Reshaping a nanobody against a Bacillaceae post-transcriptional regulator

The starting design is a 116-residue nanobody that sits against a mostly helical face of a post-transcriptional regulator from Bacillaceae. Nothing here is measured in the laboratory: all structures and binding outcomes are computed predictions.

Target sequence: MALVKQVEDWKSSILMVLDSKVEELILMDYDNATREIVWNCLVEKVWKGNPEKRLFQIVEDILHLSASKYMSYLTMQSYQNEDLMASITAISEMNEVK

Starting nanobody: QVQLVESGGGLVQPGGRLRLSCAASGFTSGIQYNQWYRQSPGTERELVAAITGDGESTDYGDSVKGRFTISRDNAKTTVYLEMNSLKPEDTATYYCSAVASYGEYWGRGTQVTVSS

Structure prediction before any mutation:
Amino acid sequence: MALVKQVEDWKSSILMVLDSKVEELILMDYDNATREIVWNCLVEKVWKGNPEKRLFQIVEDILHLSASKYMSYLTMQSYQNEDLMASITAISEMNEVK
Amino acid sequence: QVQLVESGGGLVQPGGRLRLSCAASGFTSGIQYNQWYRQSPGTERELVAAITGDGESTDYGDSVKGRFTISRDNAKTTVYLEMNSLKPEDTATYYCSAVASYGEYWGRGTQVTVSS
Repeated sequence: MALVKQVEDWKSSILMVLDSKVEELILMDYDNATREIVWNCLVEKVWKGNPEKRLFQIVEDILHLSASKYMSYLTMQSYQNEDLMASITAISEMNEVK
Repeated sequence: QVQLVESGGGLVQPGGRLRLSCAASGFTSGIQYNQWYRQSPGTERELVAAITGDGESTDYGDSVKGRFTISRDNAKTTVYLEMNSLKPEDTATYYCSAVASYGEYWGRGTQVTVSS
């Protein structure tokens, strides 16, 4: 019977595989790539949650993460952060009431 | 230079056994993950076995589970595939791979032929 775990439970076993992807992205001029950003990209864009996977499937998903999908994720995160900061600024300005 | 060299392939009769080796050299960082794949002419490549760099986790293709065993010798930076109860269907070119800094690296392959 193949060993199957949720992707979150595999994370500690494959941290250095994540680092390999991070180094690849940095080599492709994505200078801000980190283990955390790549992991969150996989969770949100590839796995869309915390499914059960076999070891080789998780590694394939990491290695096959494209630069375009990674960049798309960064762009989405940038918009979300700007929206949050705009909302915080708007609330702060309302509280000051001119 | 980075290099992966497979050895141990050959011709064997059904029910026989072989041991493949994959020797790694030229890597400046640790190897994080190793796999064996195989491919027959006209087919997609197929996972045979996988092992993490610390040796703690393994996985096997469904068609070989229970017959093949992957292991590693970190002192020699070598990965092994013990193949038992070989069948004609196991005939293929076997490739090893390693994940290290900047991605995945591949060997040239070694031929395994299982035939009477």

Residues are numbered sequentially along each chain, without an antibody scheme. The binder's CDR1 loop lies on target Met16, Val17, Leu55 and Val59. CDR2 and the nearby framework meet target Arg54, Leu55 and Phe56, while CDR3 reaches target Ser20, Glu23, Leu27 and Leu63. Mutations are always in the binder, and each variant is made from the running best and compared with it.

The first variant combines Q32A, V99L and G103S. Binder Gln32 rests on target Met16, Val99 on target Leu63, and the Gly103 backbone hydrogen-bonds to target Ser20. The model estimates that these mutations greatly boost binding, and all are carried forward. Ala32 touches target Met16 and Val17, and Leu99 spans target Val17, Ser20 and Leu63. Ser103 has no steady contact, but the binder's Ser101 backbone now bonds to Ser20, and its Tyr102 adds target Glu24. The longer leucine plausibly fills a nonpolar gap, although no mutation is tested alone.

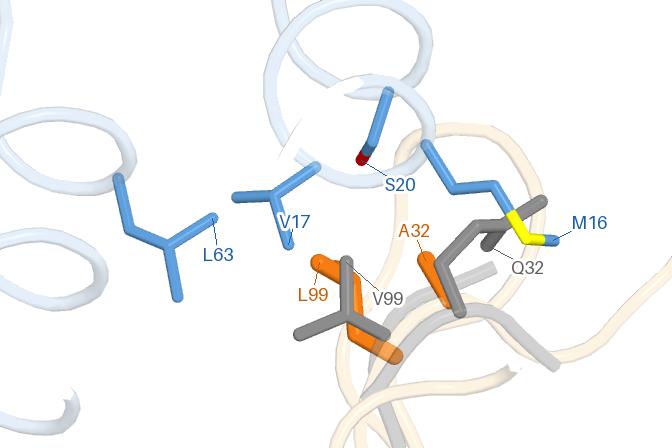
V99L and Q32A by target Met16, Val17, Ser20 and Leu63, with old side chains gray, new ones orange and target residues blue. In every panel, a dashed line is a polar contact in that particular model; only those that persist from model to model count as bonds in the text.

G53S and E56S alter CDR2, where Gly53 grazes target Met16 and Glu56 has no lasting contact. This variant shows reduced predicted binding. Ser53 still only grazes Met16, and Ser56 brushes target Ser13. These contacts do not explain the decline.

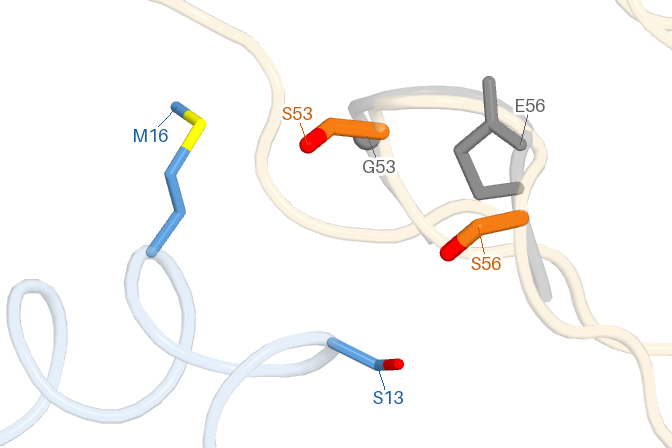
G53S and E56S near target Ser13 and Met16.

A32P, Y33V and Y102F change all at once the alanine on target Met16 and Val17, the tyrosine on target Leu55 and Val59, and the tyrosine on target Glu23, Glu24 and Leu27. The modelled interaction suffers badly, and no reliable pose emerges. Valine may be too short to replace Tyr33, while proline restricts the backbone and phenylalanine lacks a hydroxyl to offer the glutamates.

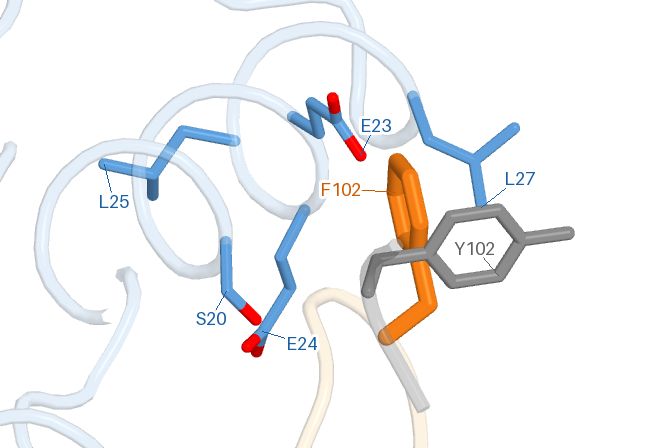
Y102F, overlaid on the earlier pose, near target Glu23, Glu24 and Leu27.

A32I and Y33L revisit the same CDR1 positions, together with D59L. Binder Asp59 forms a salt bridge with target Arg54, lies against Leu55 and Phe56, and hydrogen-bonds to the Phe56 backbone. The result is a large loss of predicted affinity, with no dependable placement. Leucine resembles aspartate in shape but can make neither polar interaction, which may add to the cost of altering CDR1.

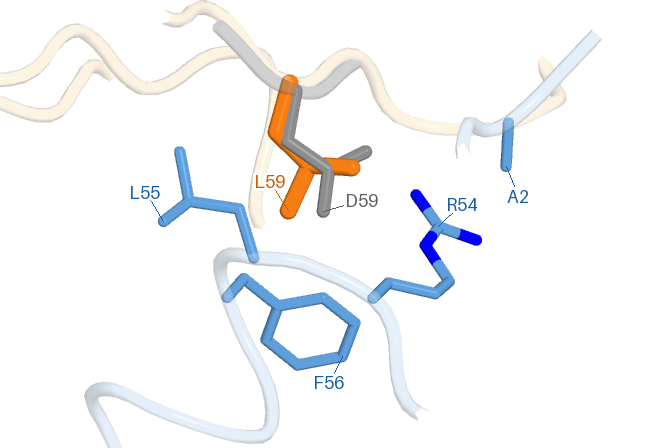
D59L, overlaid on the earlier pose, beside target Arg54, Leu55 and Phe56.

T52N and L99M replace the threonine on target Leu55 and the leucine on target Val17, Ser20 and Leu63. This binder is expected to hold the target far less well than the running best, and its position is uncertain. Asparagine brings a polar amide to a greasy surface, and flexible methionine may fit less snugly than leucine.

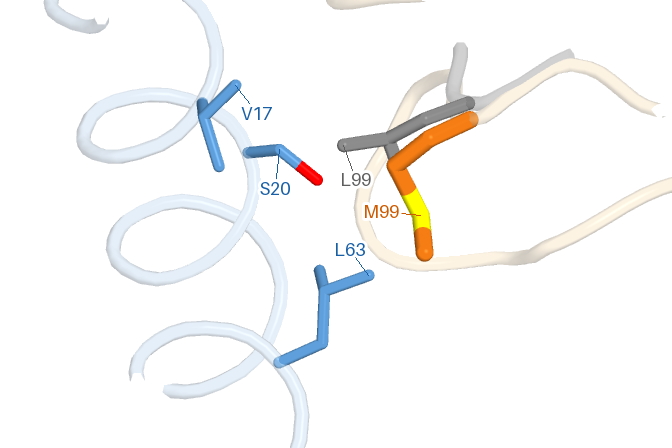
L99M, overlaid on the earlier pose, among target Val17, Ser20 and Leu63.

S57R and S101K introduce positive charges. Ser57 lightly touches target Trp10, Ser13 and Leu55, and Ser101 hydrogen-bonds to target Ser20 and Glu23. The model estimates sharply diminished binding and finds no convincing pose. Arginine would lie near target Lys5, and either long side chain may be too bulky for a serine's place.

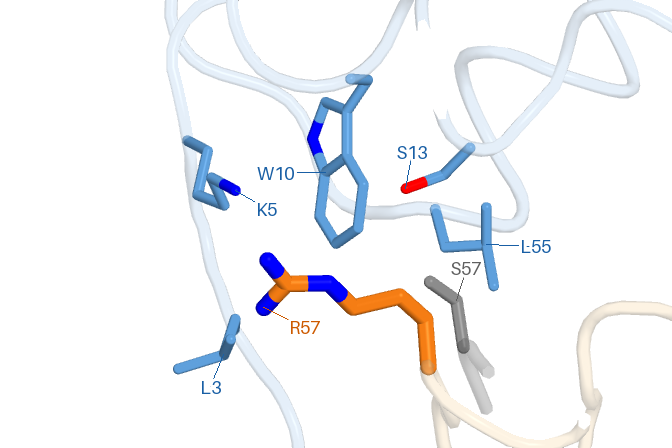
S57R near target Lys5, Trp10, Ser13 and Leu55.

T52S removes just a methyl group from the residue lying on target Leu55. The variant shows weaker predicted binding. Ser52 only skims target Ser13 and Leu55, which suggests that the methyl provides useful nonpolar contact.

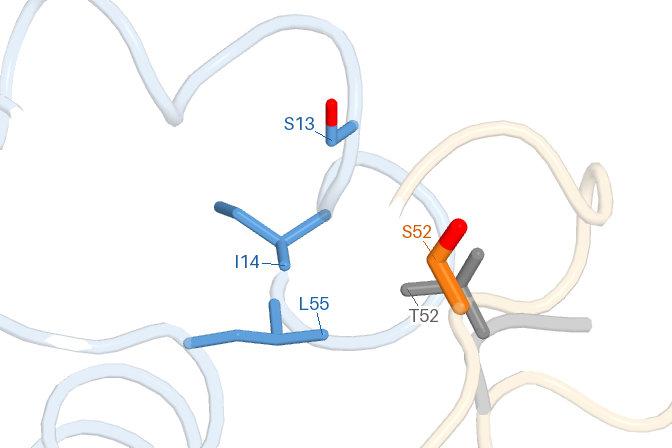
T52S beside target Ser13, Ile14 and Leu55.

G30R and L99I change a glycine that brushes target Met16 and the leucine spanning target Val17, Ser20 and Leu63. The predicted interaction suffers. Arg30 settles against Met16, but Ile99 keeps only Leu63. Isoleucine branches closer to the backbone than leucine and, like the original valine, seems unable to reach across the patch.

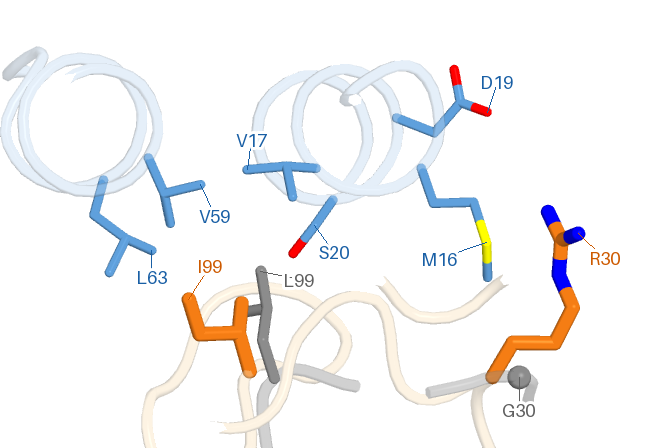
L99I and G30R with target Met16, Val17, Ser20 and Leu63.

Y33R, on its own, replaces the ring lying on target Leu55 and Val59. Predicted affinity falls steeply, and the complex cannot be modelled with confidence. A charged group is probably a poor substitute for an aromatic ring among these nonpolar side chains.

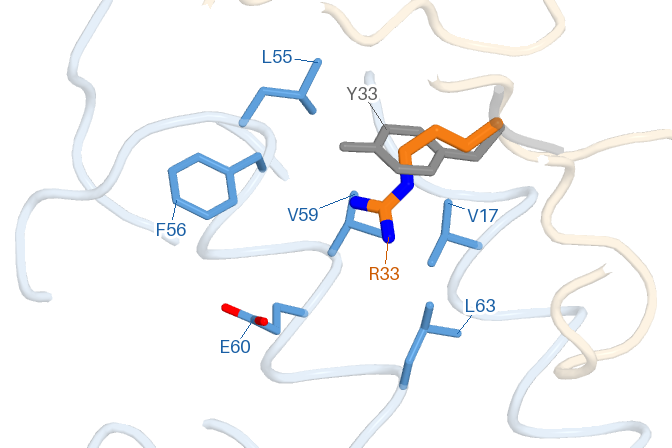
Y33R, overlaid on the earlier pose, near target Val17, Leu55 and Val59.

Y33L puts a nonpolar residue at the same site on target Leu55 and Val59. This binder is predicted to stick far less well than the running best. Leu33 retains Val59 but loses Leu55. Hydrophobicity alone thus seems insufficient, and the reach of the ring probably matters.

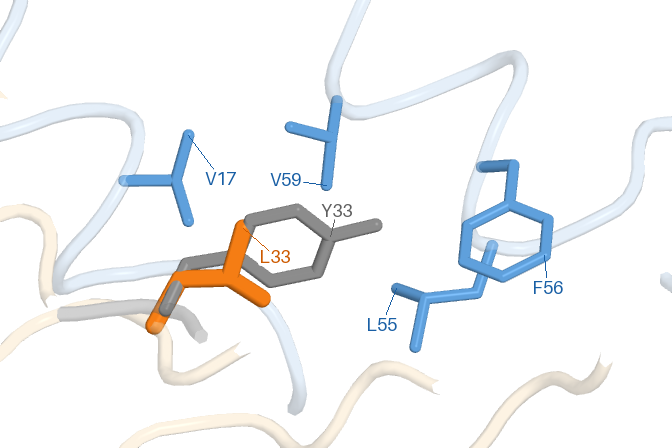
Y33L with target Val17, Leu55, Phe56 and Val59.

A32P and S57E change the alanine on target Met16 and Val17 and the serine skimming target Trp10, Ser13 and Leu55. The model estimates that the pair diminishes binding. Pro32 keeps alanine's contacts, while Glu57 gains a salt bridge to target Lys5, a hydrogen bond to Ser13 and closer packing on Trp10. Strain from proline or the cost of stripping water from glutamate may outweigh these additions.

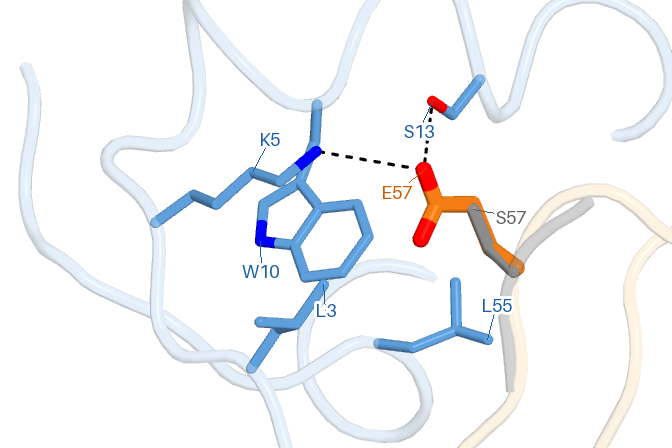
S57E near target Lys5, Trp10 and Ser13.

G30N is paired with L99I, again changing the glycine near target Met16 and the leucine on target Val17, Ser20 and Leu63. The variant shows greatly reduced predicted binding. Asn30 rests on Met16, Ile99 again holds only Leu63, and the nanobody shifts on the target. Only position 30 distinguishes this from the earlier L99I variant, so asparagine appears less well tolerated there than arginine.

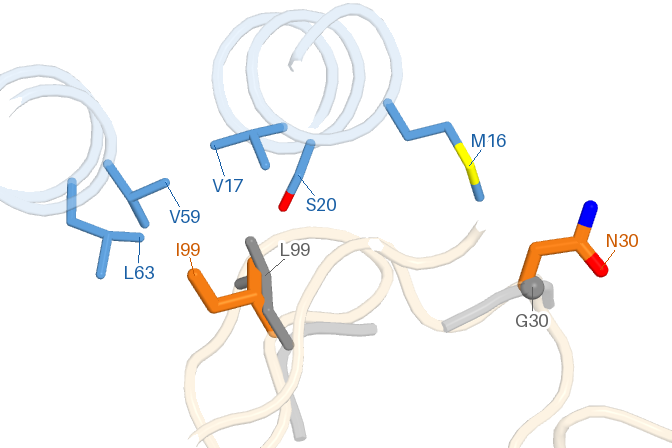
L99I and G30N with target Met16, Val17, Ser20 and Leu63.

Y33L and T52M replace two residues that both lean on target Leu55, the tyrosine also covering Val59. The modelled interaction suffers, though less than with Y33L alone. Leu33 makes only glancing contacts, while Met52 extends over target Ile14, Val17, Leu55 and Val59. Methionine probably fills some of the space vacated by the ring.

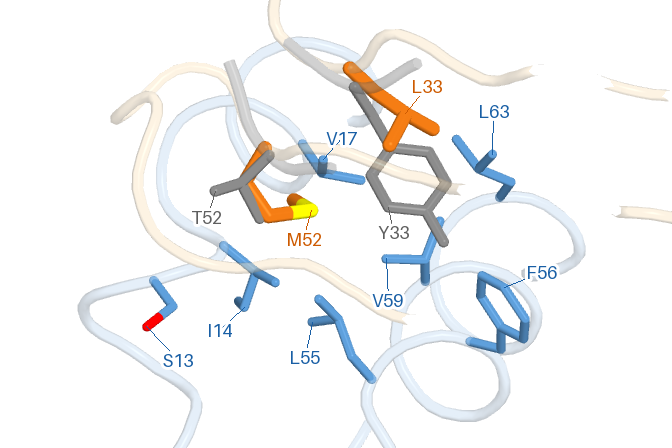
T52M and Y33L among target Ile14, Val17, Leu55 and Val59.

Y33R, L99F and S101K alter the binder's contacts with target Leu55 and Val59, with Val17 and Leu63, and with Ser20 and Glu23. They bring a large predicted loss of affinity and no trustworthy pose. Y33R alone does the same, so little can be learned about the other two.

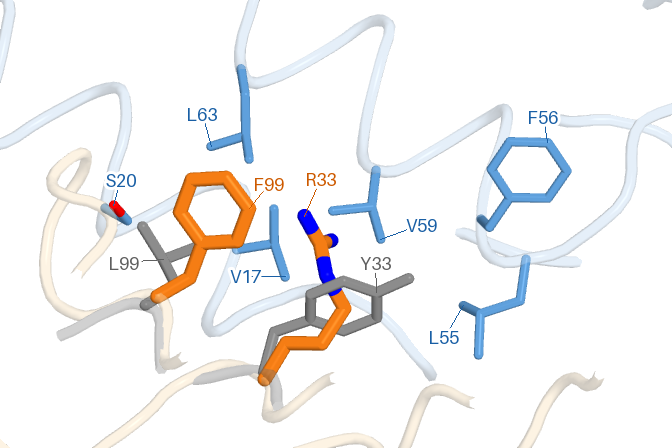
Y33R and L99F, overlaid on the earlier pose, near target Val17, Leu55, Val59 and Leu63.

G30F and D59I replace the glycine near target Met16 and the aspartate bonded to target Arg54 and the Phe56 backbone. This binder is expected to attach much more weakly than the running best, with no clear placement. Isoleucine cannot make aspartate's polar bonds, and a bulky ring may also disturb CDR1.

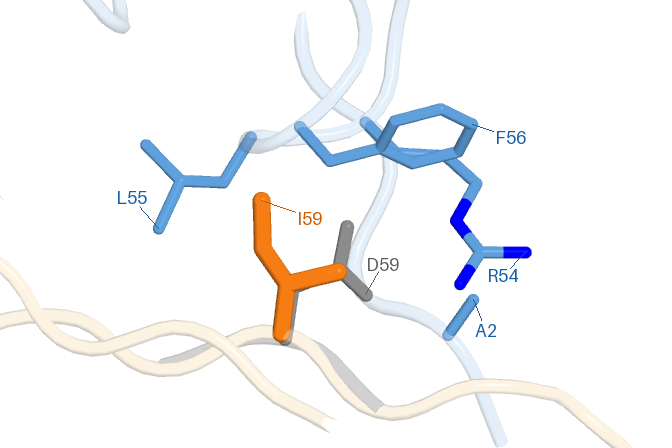
D59I, overlaid on the earlier pose, beside target Arg54, Leu55 and Phe56.

D59R, L99M and S101D change the residues facing target Arg54, the Val17 and Leu63 patch, and Glu23, respectively. The model estimates greatly diminished binding and settles on no pose. Repulsion is a likely contributor, since Arg59 would face an arginine and Asp101 a glutamate.

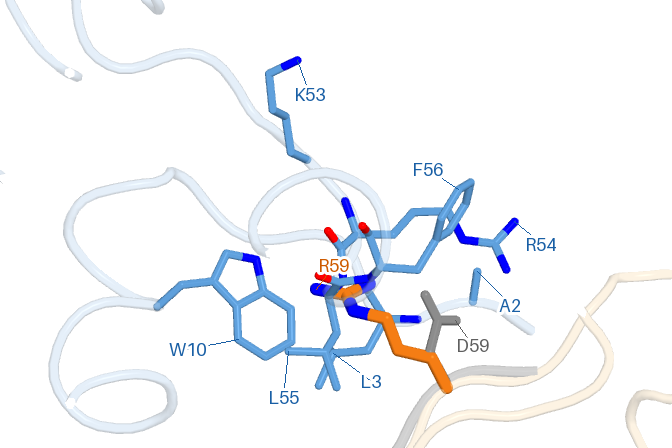
D59R, overlaid on the earlier pose, near target Arg54, Leu55 and Phe56.

E104T changes a CDR3 glutamate that has no steady target contact in the running best. The variant shows improved predicted binding and becomes the new running best. Thr104 makes no lasting contact either, so the contacts offer no explanation. Removing a negative charge may help against an acidic target.

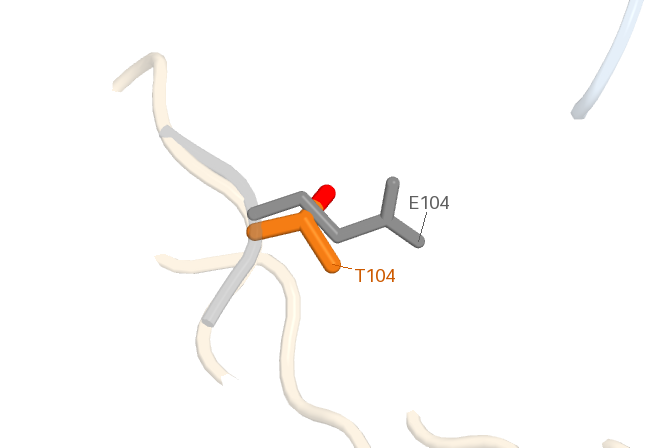
E104T, with no target residue close enough to be drawn.

I31M and S101G change an isoleucine that grazes target Met16 and the serine bonded to target Ser20 and Glu23. The predicted interaction benefits, and both are kept. Met31 still only grazes Met16, while Gly101 gives up the Glu23 bond but keeps the backbone bond to Ser20. Target Val17 now meets binder Tyr33 instead of Ala32. Glycine may let the loop settle more comfortably, though the two mutations cannot be separated.

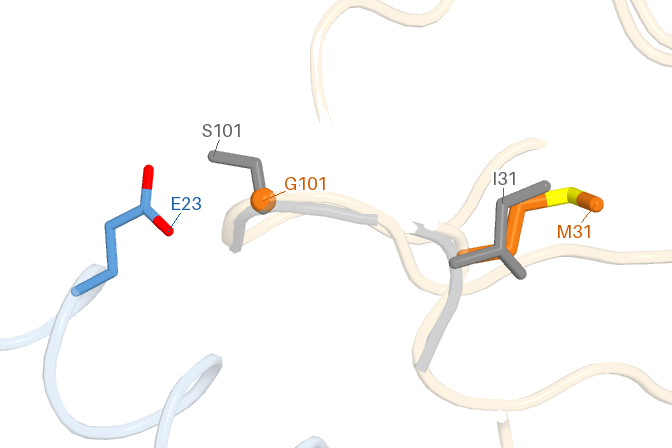
S101G and I31M, with target Glu23.

This last variant is the best overall. It carries I31M, Q32A, V99L, S101G, G103S and E104T, has a confidently modelled interface, and is predicted to bind far better than the starting design.

Final nanobody: QVQLVESGGGLVQPGGRLRLSCAASGFTSGMAYNQWYRQSPGTERELVAAITGDGESTDYGDSVKGRFTISRDNAKTTVYLEMNSLKPEDTATYYCSALAGYSTYWGRGTQVTVSS

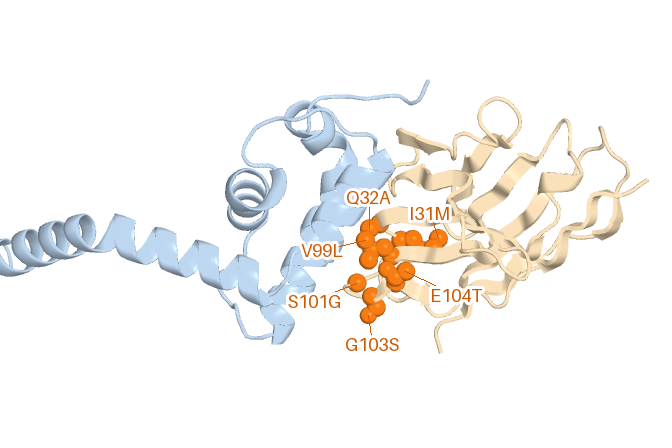
The final complex, with the target pale blue, the binder pale orange and side chains that differ from the start as orange spheres.

Against this target, the predictions favor close coverage of the nonpolar surface formed by Val17, Leu55, Val59 and Leu63. On the binder, that means tyrosine's ring at 33, leucine's reach at 99 and threonine's methyl at 52, with a small alanine at 32 beside target Met16. At one edge, they favor binder Asp59, which pairs with target Arg54 and bonds to the adjacent backbone, supported by the unchanged Asp62. At the other, the best design has binder Gly101 bonding through its backbone to target Ser20, Tyr102 lying on target Glu23, Glu24 and Leu27, and an uncharged threonine at 104.

The predictions argue against shrinking or charging binder position 33 and against shortening 52. Variants that replace Asp59 or Leu99, enlarge Gly30, or put a charge at 57 or 101 also fare worse, although each carries other mutations too. Extra contacts at the rim, even a new salt bridge, do not by themselves assure better predicted binding.